Fitting a nanobody to a charged helical surface

Helices offer a binder little free backbone to pair with, so recognition falls mostly to side chains. This site, on a bacterial coiled coil domain-containing protein, mixes glutamates and lysines with hydrophobic residues. The chemical problem is to cover its greasy parts without stranding a charge away from water.

Target sequence: MSKRDAYIDKVKAKIDEWNAQISELQAKAKDAEADMKIKYEKQIEDLKEQRSEAEKKIDEAKSASEDAWSSMREGMESAFENISNSFKKALDRFRK

Starting nanobody: QVQLVESGGGSVQAGGSLRLSCAASGNLFFIAGMGWFRQAPGKEREGVAALKLSRGTTYYADSVKGRFTVSLDNAKNTVYLQMNSLKPEDTALYYCAASYNVLFDALSDLEEYAYWGQGTQVTVSA

The two are predicted to dock like this:
Amino acid sequence: MSKRDAYIDKVKAKIDEWNAQISELQAKAKDAEADMKIKYEKQIEDLKEQRSEAEKKIDEAKSASEDAWSSMREGMESAFENISNSFKKALDRFRK
Amino acid sequence: QVQLVESGGGSVQAGGSLRLSCAASGNLFFIAGMGWFRQAPGKEREGVAALKLSRGTTYYADSVKGRFTVSLDNAKNTVYLQMNSLKPEDTALYYCAASYNVLFDALSDLEEYAYWGQGTQVTVSA
């Protein structure tokens, strides 16, 4: 197994963590007032879309040249950080 | 990591047209959205037009709807803002911005944009 494959497996494990966070937001949306429910559902759809795009780009990374791979890996780390911050913001908004 | 360079600003008379360009470079792999914002002297920066890269969905402020068009050239990594039927109230410094996130409100949530250009001035005379 290449070092690239091992890194991709780590990123996939992080995506599984996003799945759990999305499920938590979905559970909160079930209990929310009507106005907040619409907000939650919009945010959940946006986060699911961003997760789906990250998964597609991981698949592209599997066949990338070594030079392209180095750049893609840095981009993946940055994207994960930004998505995690968006999840945190979404949870904070639900508490207000 | 990402650099954005705006161009195409200038002075025109009311009713005229301009096309702004935003050339993007650097690590663009996970950029999910791009937008155009503007700031007139003494006013807050406001969203003008934005686009979500995955599906090409576009968003426009009501004040520019029907007059401005945002578009993307993937081959050149360049986003355009075509501005037609310009009015004096369109006078502002125009900024390009890019985000890693799928935006909650592409025109209002400025904090979701991680990268900003230096701006290009648009001046519309009566």

Every structure and binding outcome here is a computer prediction, not a measurement. Numbering is sequential along each chain, rather than following an antibody scheme. Substituted residues always belong to the binder, and the residues they touch to the target.

1. The opening candidate puts isoleucine in place of Leu110, a CDR3 residue with no lasting target contact. Here is the call: predicted binding is about flat. Isoleucine also stays clear of the target, so the swap probably has little to act on. The starting design remains the running best.

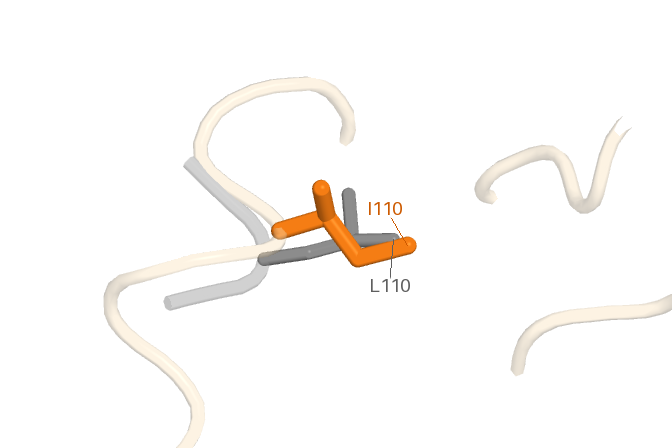
Isoleucine in place of Leu110, with the old side chain gray and the new one orange; target residues, blue in these close-ups, are too distant to appear. Throughout, dashed lines are the polar contacts of just the one model drawn; a bond that most other predictions lack is treated as absent in the text.

2. Alanine in place of Ser54 in CDR2 comes with tryptophan in place of Tyr100 in CDR3. The serine hydrogen-bonds to the target's Glu49 and touches Glu53; the tyrosine lies against Ser78 and Asn82, its backbone bonding to Gln50. Predicted affinity turns out lower, and both are dropped. No reliable pose emerges, and either the lost hydroxyl or the larger ring could be responsible.

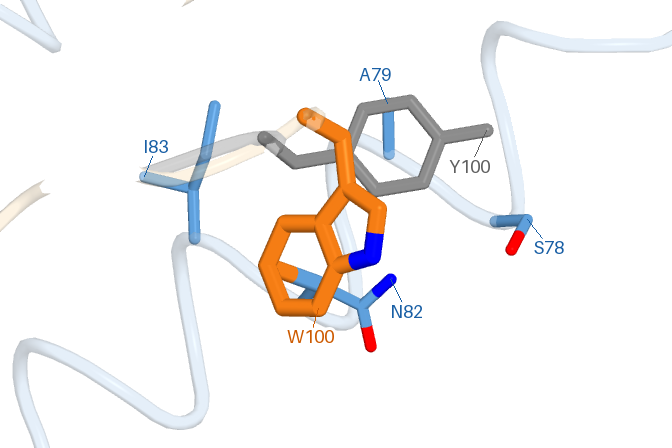
Tryptophan in place of Tyr100, beside the target's Ser78, Ala79, Asn82 and Ile83.

3. Leucine goes in place of Val102, which rests against the target's Asp46 and Gln50 from CDR3. The variant is predicted to bind better and becomes the running best. Yet leucine only grazes Gln50, and the binder's Tyr100 loses its backbone bond there. The contacts do not explain the gain.

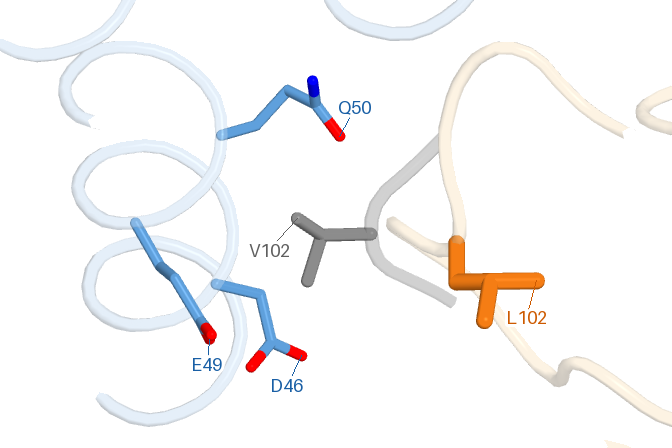
Leucine in place of Val102, near the target's Asp46, Glu49 and Gln50.

4. Next is tryptophan in place of Asn27, a CDR1 residue that hydrogen-bonds to the backbone of the target's Ser71. The computed call is binding sharply down, so asparagine stays. The model cannot place this variant with confidence. A bulky indole is probably a poor stand-in for a small amide at the helix backbone.

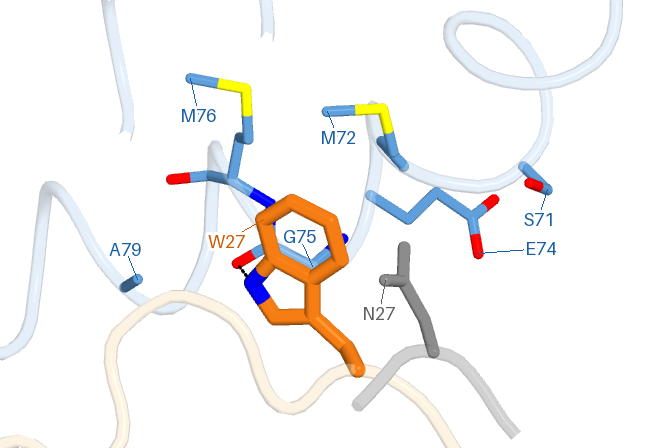
Tryptophan in place of Asn27, with the target's Ser71, Met72, Glu74 and Gly75.

5. This candidate has lysine in place of Tyr100, now resting on the target's Ala79 and Asn82, and tyrosine in place of Phe104, which has no steady contact. Modelled affinity turns out much lower, and neither is kept. The pose is uncertain. A charge may suit that neutral patch less than a ring does, though the effects cannot be separated.

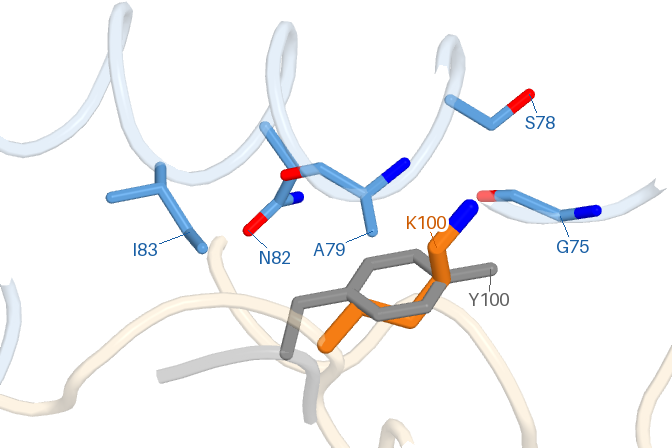
Lysine in place of Tyr100, overlaid on the earlier pose near the target's Ser78, Ala79 and Asn82.

6. Leucine in place of Phe29 is paired with glycine in place of Leu103. In CDR1, Phe29 meets the target's Lys57, Glu60 and Met72; in CDR3, Leu103 spans Asp46, Leu47, Gln50, Ser86 and Phe87. The variant is expected to bind far worse than the running best and is discarded. It has no dependable pose. Both substitutions remove nonpolar surface, a plausible cause.

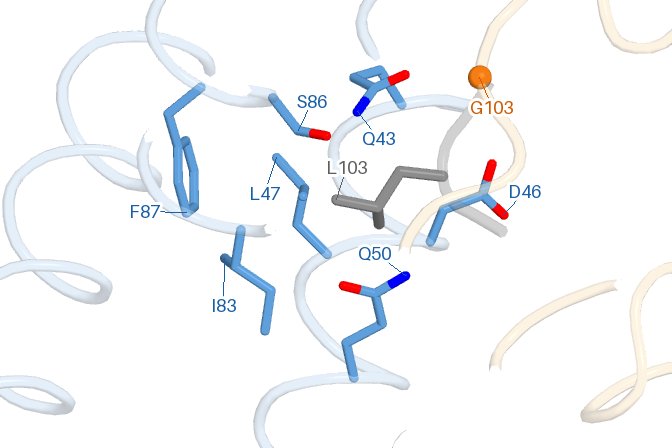
Glycine in place of Leu103, facing the target's Asp46, Leu47, Gln50, Ser86 and Phe87.

7. Alanine goes in place of Phe104, which lacks a steady contact, and arginine in place of Glu111, which brushes the target's Lys89. Predicted binding comes out roughly flat, leaving the running best unchanged. Ala104 makes a backbone hydrogen bond to Asp46, Arg111 finds no partner, and the binder's Asp109 loses a salt bridge to the target's Arg93. Gains and losses may cancel.

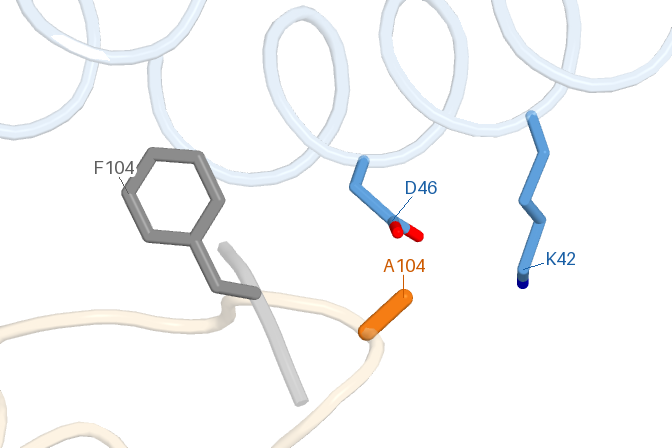
Alanine in place of Phe104, with the old binder overlaid on the new pose by the target's Lys42 and Asp46.

8. Here phenylalanine goes in place of Ala32, a CDR1 residue with no regular target contact. Computed affinity turns out higher, making this the running best. The ring settles against the target's Glu49, Gln50 and Glu53, while the binder's Lys52 gains a salt bridge to Asp46. These long polar side chains have hydrocarbon stems, which the ring probably covers where alanine could not reach.

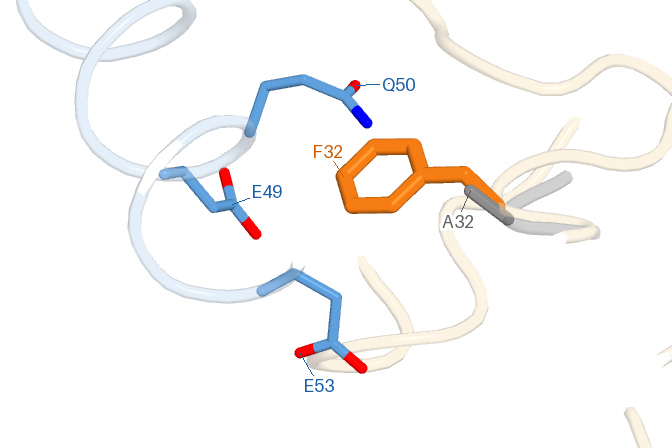
Phenylalanine in place of Ala32, with the target's Glu49, Gln50 and Glu53.

9. Aspartate in place of Glu112 shortens a CDR3 side chain that forms a salt bridge with the target's Lys89. The variant is predicted to be a far worse binder, so glutamate stays. The bridge survives, while the binder's Phe32 shifts toward the target's Lys57. A shorter reach might strain the loop, but the contacts offer no clear explanation.

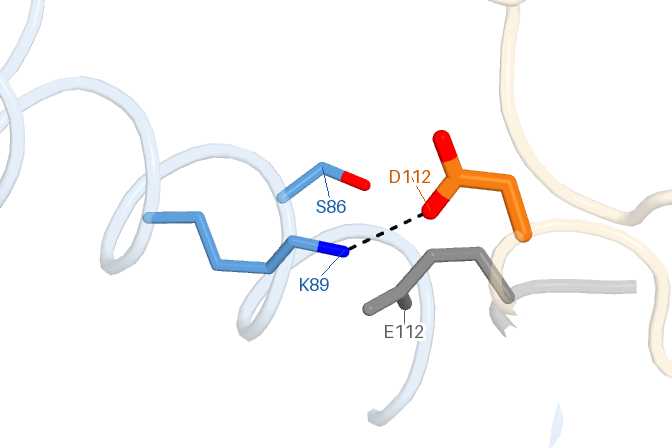
Aspartate in place of Glu112, near the target's Ser86 and Lys89.

10. Glycine in place of Asn27 removes the side chain that bonds to the backbone of the target's Ser71. The model's call is binding steeply down, with no trustworthy pose, and the substitution is dropped. Since both tryptophan and glycine fare badly, the amide's hydrogen bonding probably matters more than size alone.

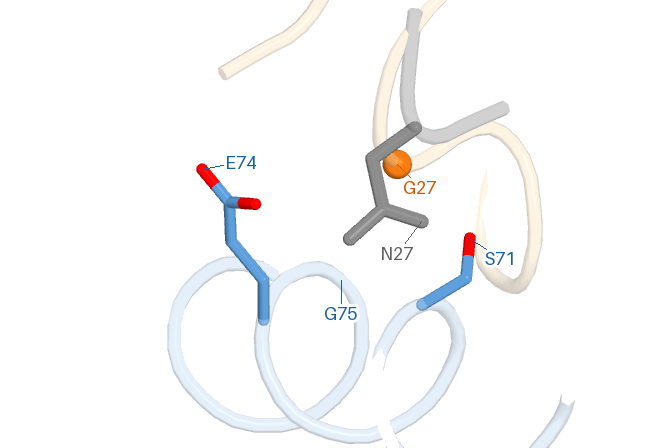
Glycine in place of Asn27, beside the target's Ser71, Glu74 and Gly75.

11. Proline in place of Phe29 accompanies tryptophan in place of Phe30. The first ring touches the target's Lys57, Glu60 and Met72; the second sits among Lys57, Gly75, Met76, Ala79 and Phe80. Expected affinity turns out much lower, and both are set aside. Tryptophan keeps those neighbors and bonds to the Met72 backbone, but proline covers less, and the binder's Asn27 loses its Ser71 bond. Either substitution could be distorting CDR1.

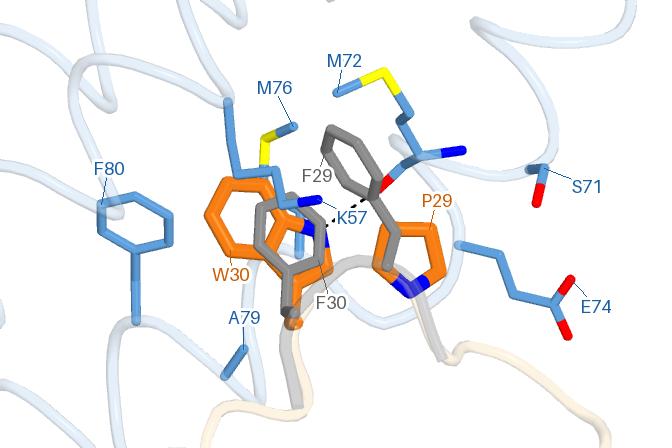
Proline in place of Phe29 and tryptophan in place of Phe30, with the target's Lys57, Met72, Met76, Ala79 and Phe80.

12. Now comes phenylalanine in place of Leu103, which touches the target's Asp46, Leu47, Gln50, Ser86 and Phe87 and makes a backbone hydrogen bond to Arg93. The variant is modelled as a worse binder than the running best, so leucine stays. The ring meets the same surface but loses the Arg93 bond, suggesting that extra bulk displaces the loop.

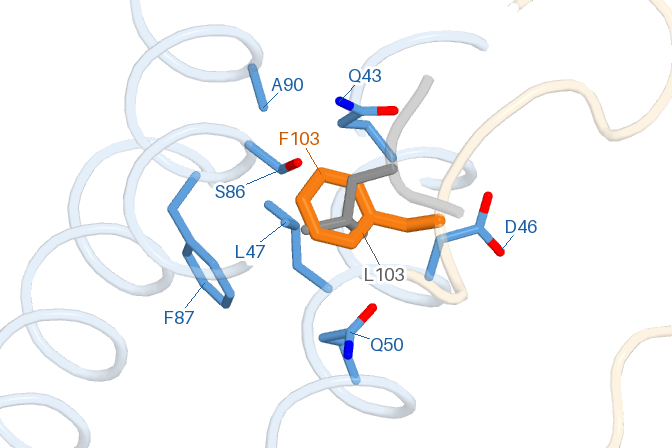
Phenylalanine in place of Leu103, among the target's Asp46, Leu47, Gln50, Ser86 and Phe87.

13. Isoleucine goes in place of Asn101, a CDR3 residue that touches the target's Gln50 and hydrogen-bonds to Asn82 and Ser86. The prediction is binding far down, and the candidate is dropped. Isoleucine lies against Ile83 and Ser86 but cannot supply the amide's bonds. In this version of the loop, the nonpolar contact apparently fails to compensate.

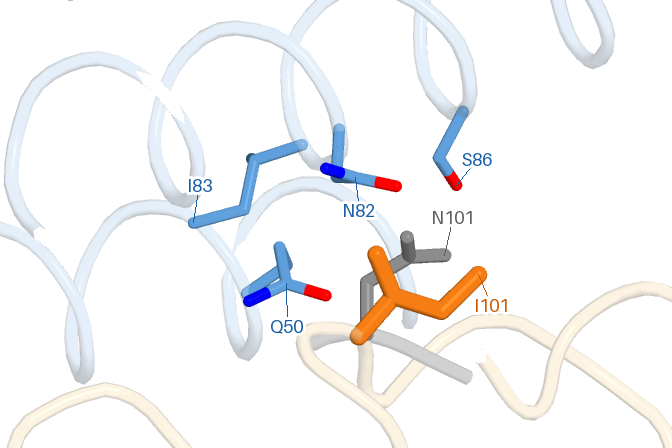
Isoleucine in place of Asn101, with the target's Gln50, Asn82, Ile83 and Ser86.

14. Tyrosine in place of Phe32 is combined with glycine in place of Ser54. The ring covers the target's Glu49, Gln50 and Glu53, and the serine bonds to Glu49 and touches Glu53. Predicted affinity turns out much lower, so neither advances. With no settled pose, the cause could be a crowded tyrosine hydroxyl, the missing serine, or both.

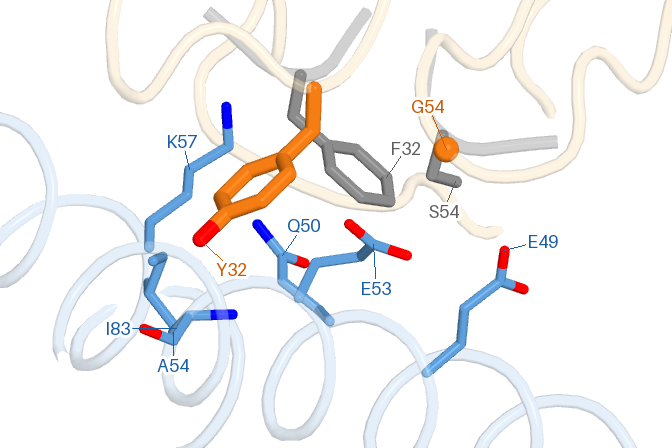
Tyrosine in place of Phe32 and glycine in place of Ser54, near the target's Glu49, Gln50 and Glu53.

15. Aspartate in place of Phe32 puts a charge where the ring meets the target's Glu49, Gln50 and Glu53. This variant is computed to bind far worse and is discarded. Aspartate makes no lasting contact, and the binder's Lys52 loses its salt bridges to Asp46 and Glu49. The acidic patch probably repels the carboxylate, which also offers little nonpolar surface.

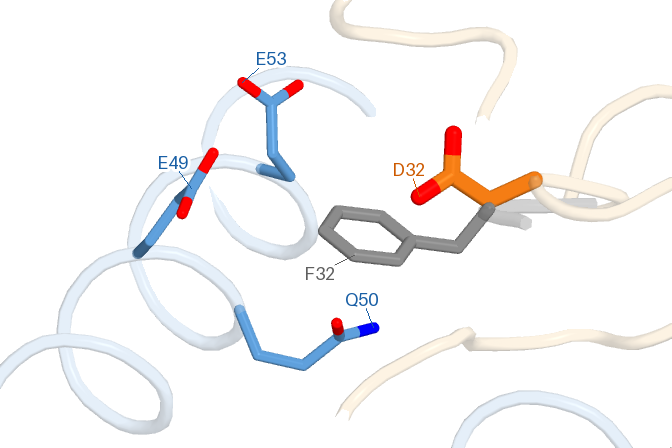
Aspartate in place of Phe32, facing the target's Glu49, Gln50 and Glu53.

16. Isoleucine goes in place of Lys52, the CDR2 residue that pairs with the target's Asp46 and Glu49. The modelled call is binding sharply down, so lysine stays. No convincing pose appears. Removing the positive charge likely leaves those acids short of a partner.

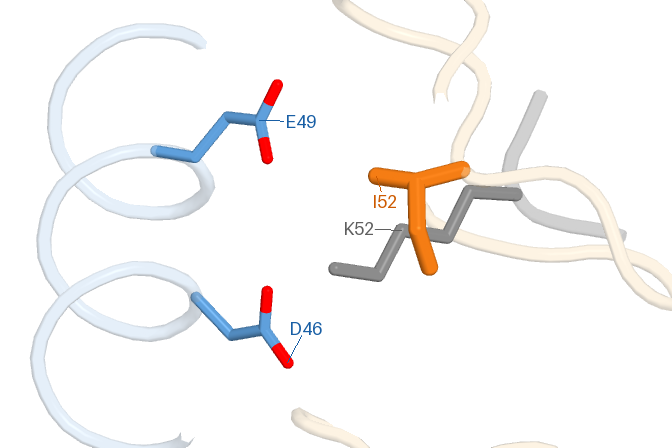
Isoleucine in place of Lys52, near the target's Asp46 and Glu49.

17. Isoleucine in place of Asn101, which bonds to the target's Asn82 and Ser86, now comes with asparagine in place of Leu107, a CDR3 residue without steady contact. Predicted affinity turns out higher, and the pair joins the running best. Ile101 lies against Asn82, Ile83 and Ser86, while Asn107 stays off the target. Given candidate 13, Asn107 makes the difference when Ile101 is present, perhaps by reshaping the loop. It is never tested alone.

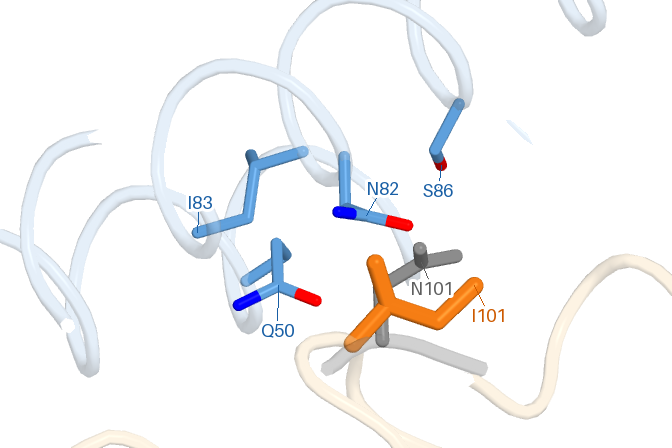
Isoleucine in place of Asn101, beside the target's Gln50, Asn82, Ile83 and Ser86.

18. Arginine goes in place of Lys52, which now rests on the target's Glu49 and forms a salt bridge with it. The variant is expected to bind worse than the running best, so lysine remains. Arginine keeps both interactions, leaving the drop unexplained, though its broader head may fit less well.

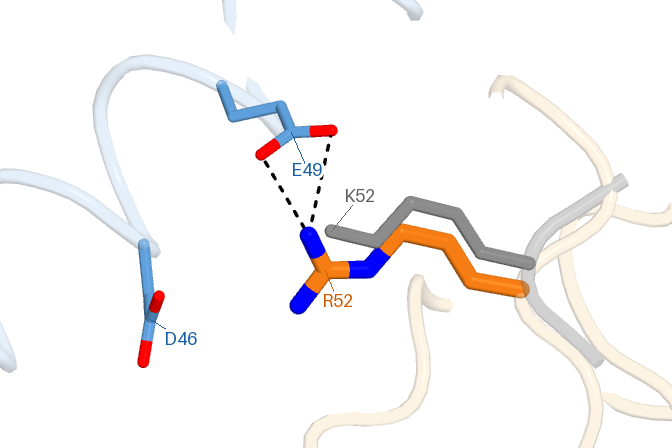
Arginine in place of Lys52, with the target's Asp46 and Glu49.

The overall best is candidate 17, carrying Phe32, Ile101, Leu102 and Asn107. It is predicted to bind far better than the start, with a confidently modelled interface.

Final nanobody: QVQLVESGGGSVQAGGSLRLSCAASGNLFFIFGMGWFRQAPGKEREGVAALKLSRGTTYYADSVKGRFTVSLDNAKNTVYLQMNSLKPEDTALYYCAASYILLFDANSDLEEYAYWGQGTQVTVSA

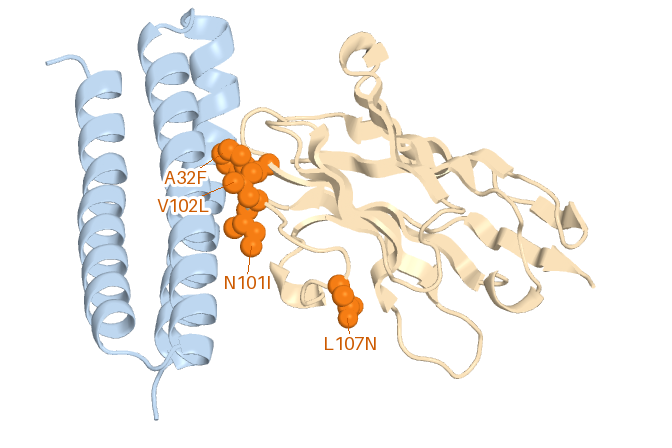
The final complex, with the target pale blue, the binder pale orange and the substituted side chains as orange spheres.

For this target, the predictions favor nonpolar cover flanked by well-placed polar groups. In CDR1, that means a small amide at position 27, finally bonded to the target's Glu74, and phenylalanines at 29, 30 and 32. The first two, only ever changed in pairs of substitutions, cover the target's Met72, Met76 and Phe80; the third ends up against Glu53 and Lys57. In CDR2, the binder's Lys52 and Arg55 answer the target's Glu49, with Ser54 against Glu53.

In CDR3, the favored design sets Tyr100 and Ile101 along the target's helix from Ser78 to Ser86, with Ile101 helpful only alongside Asn107. Leu102 covers the target's Glu49, Gln50 and Glu53, and Glu111 pairs with Lys89. Leu103 and Glu112 fare better than their tested replacements, although neither features among the final contacts.

The predictions argue against an acid at 32, a hydrophobe at 52, glycine or tryptophan at 27, and extra bulk at 103. Even swaps that preserve charge, at 52 and 112, lower the expected affinity, so shape seems to matter alongside charge.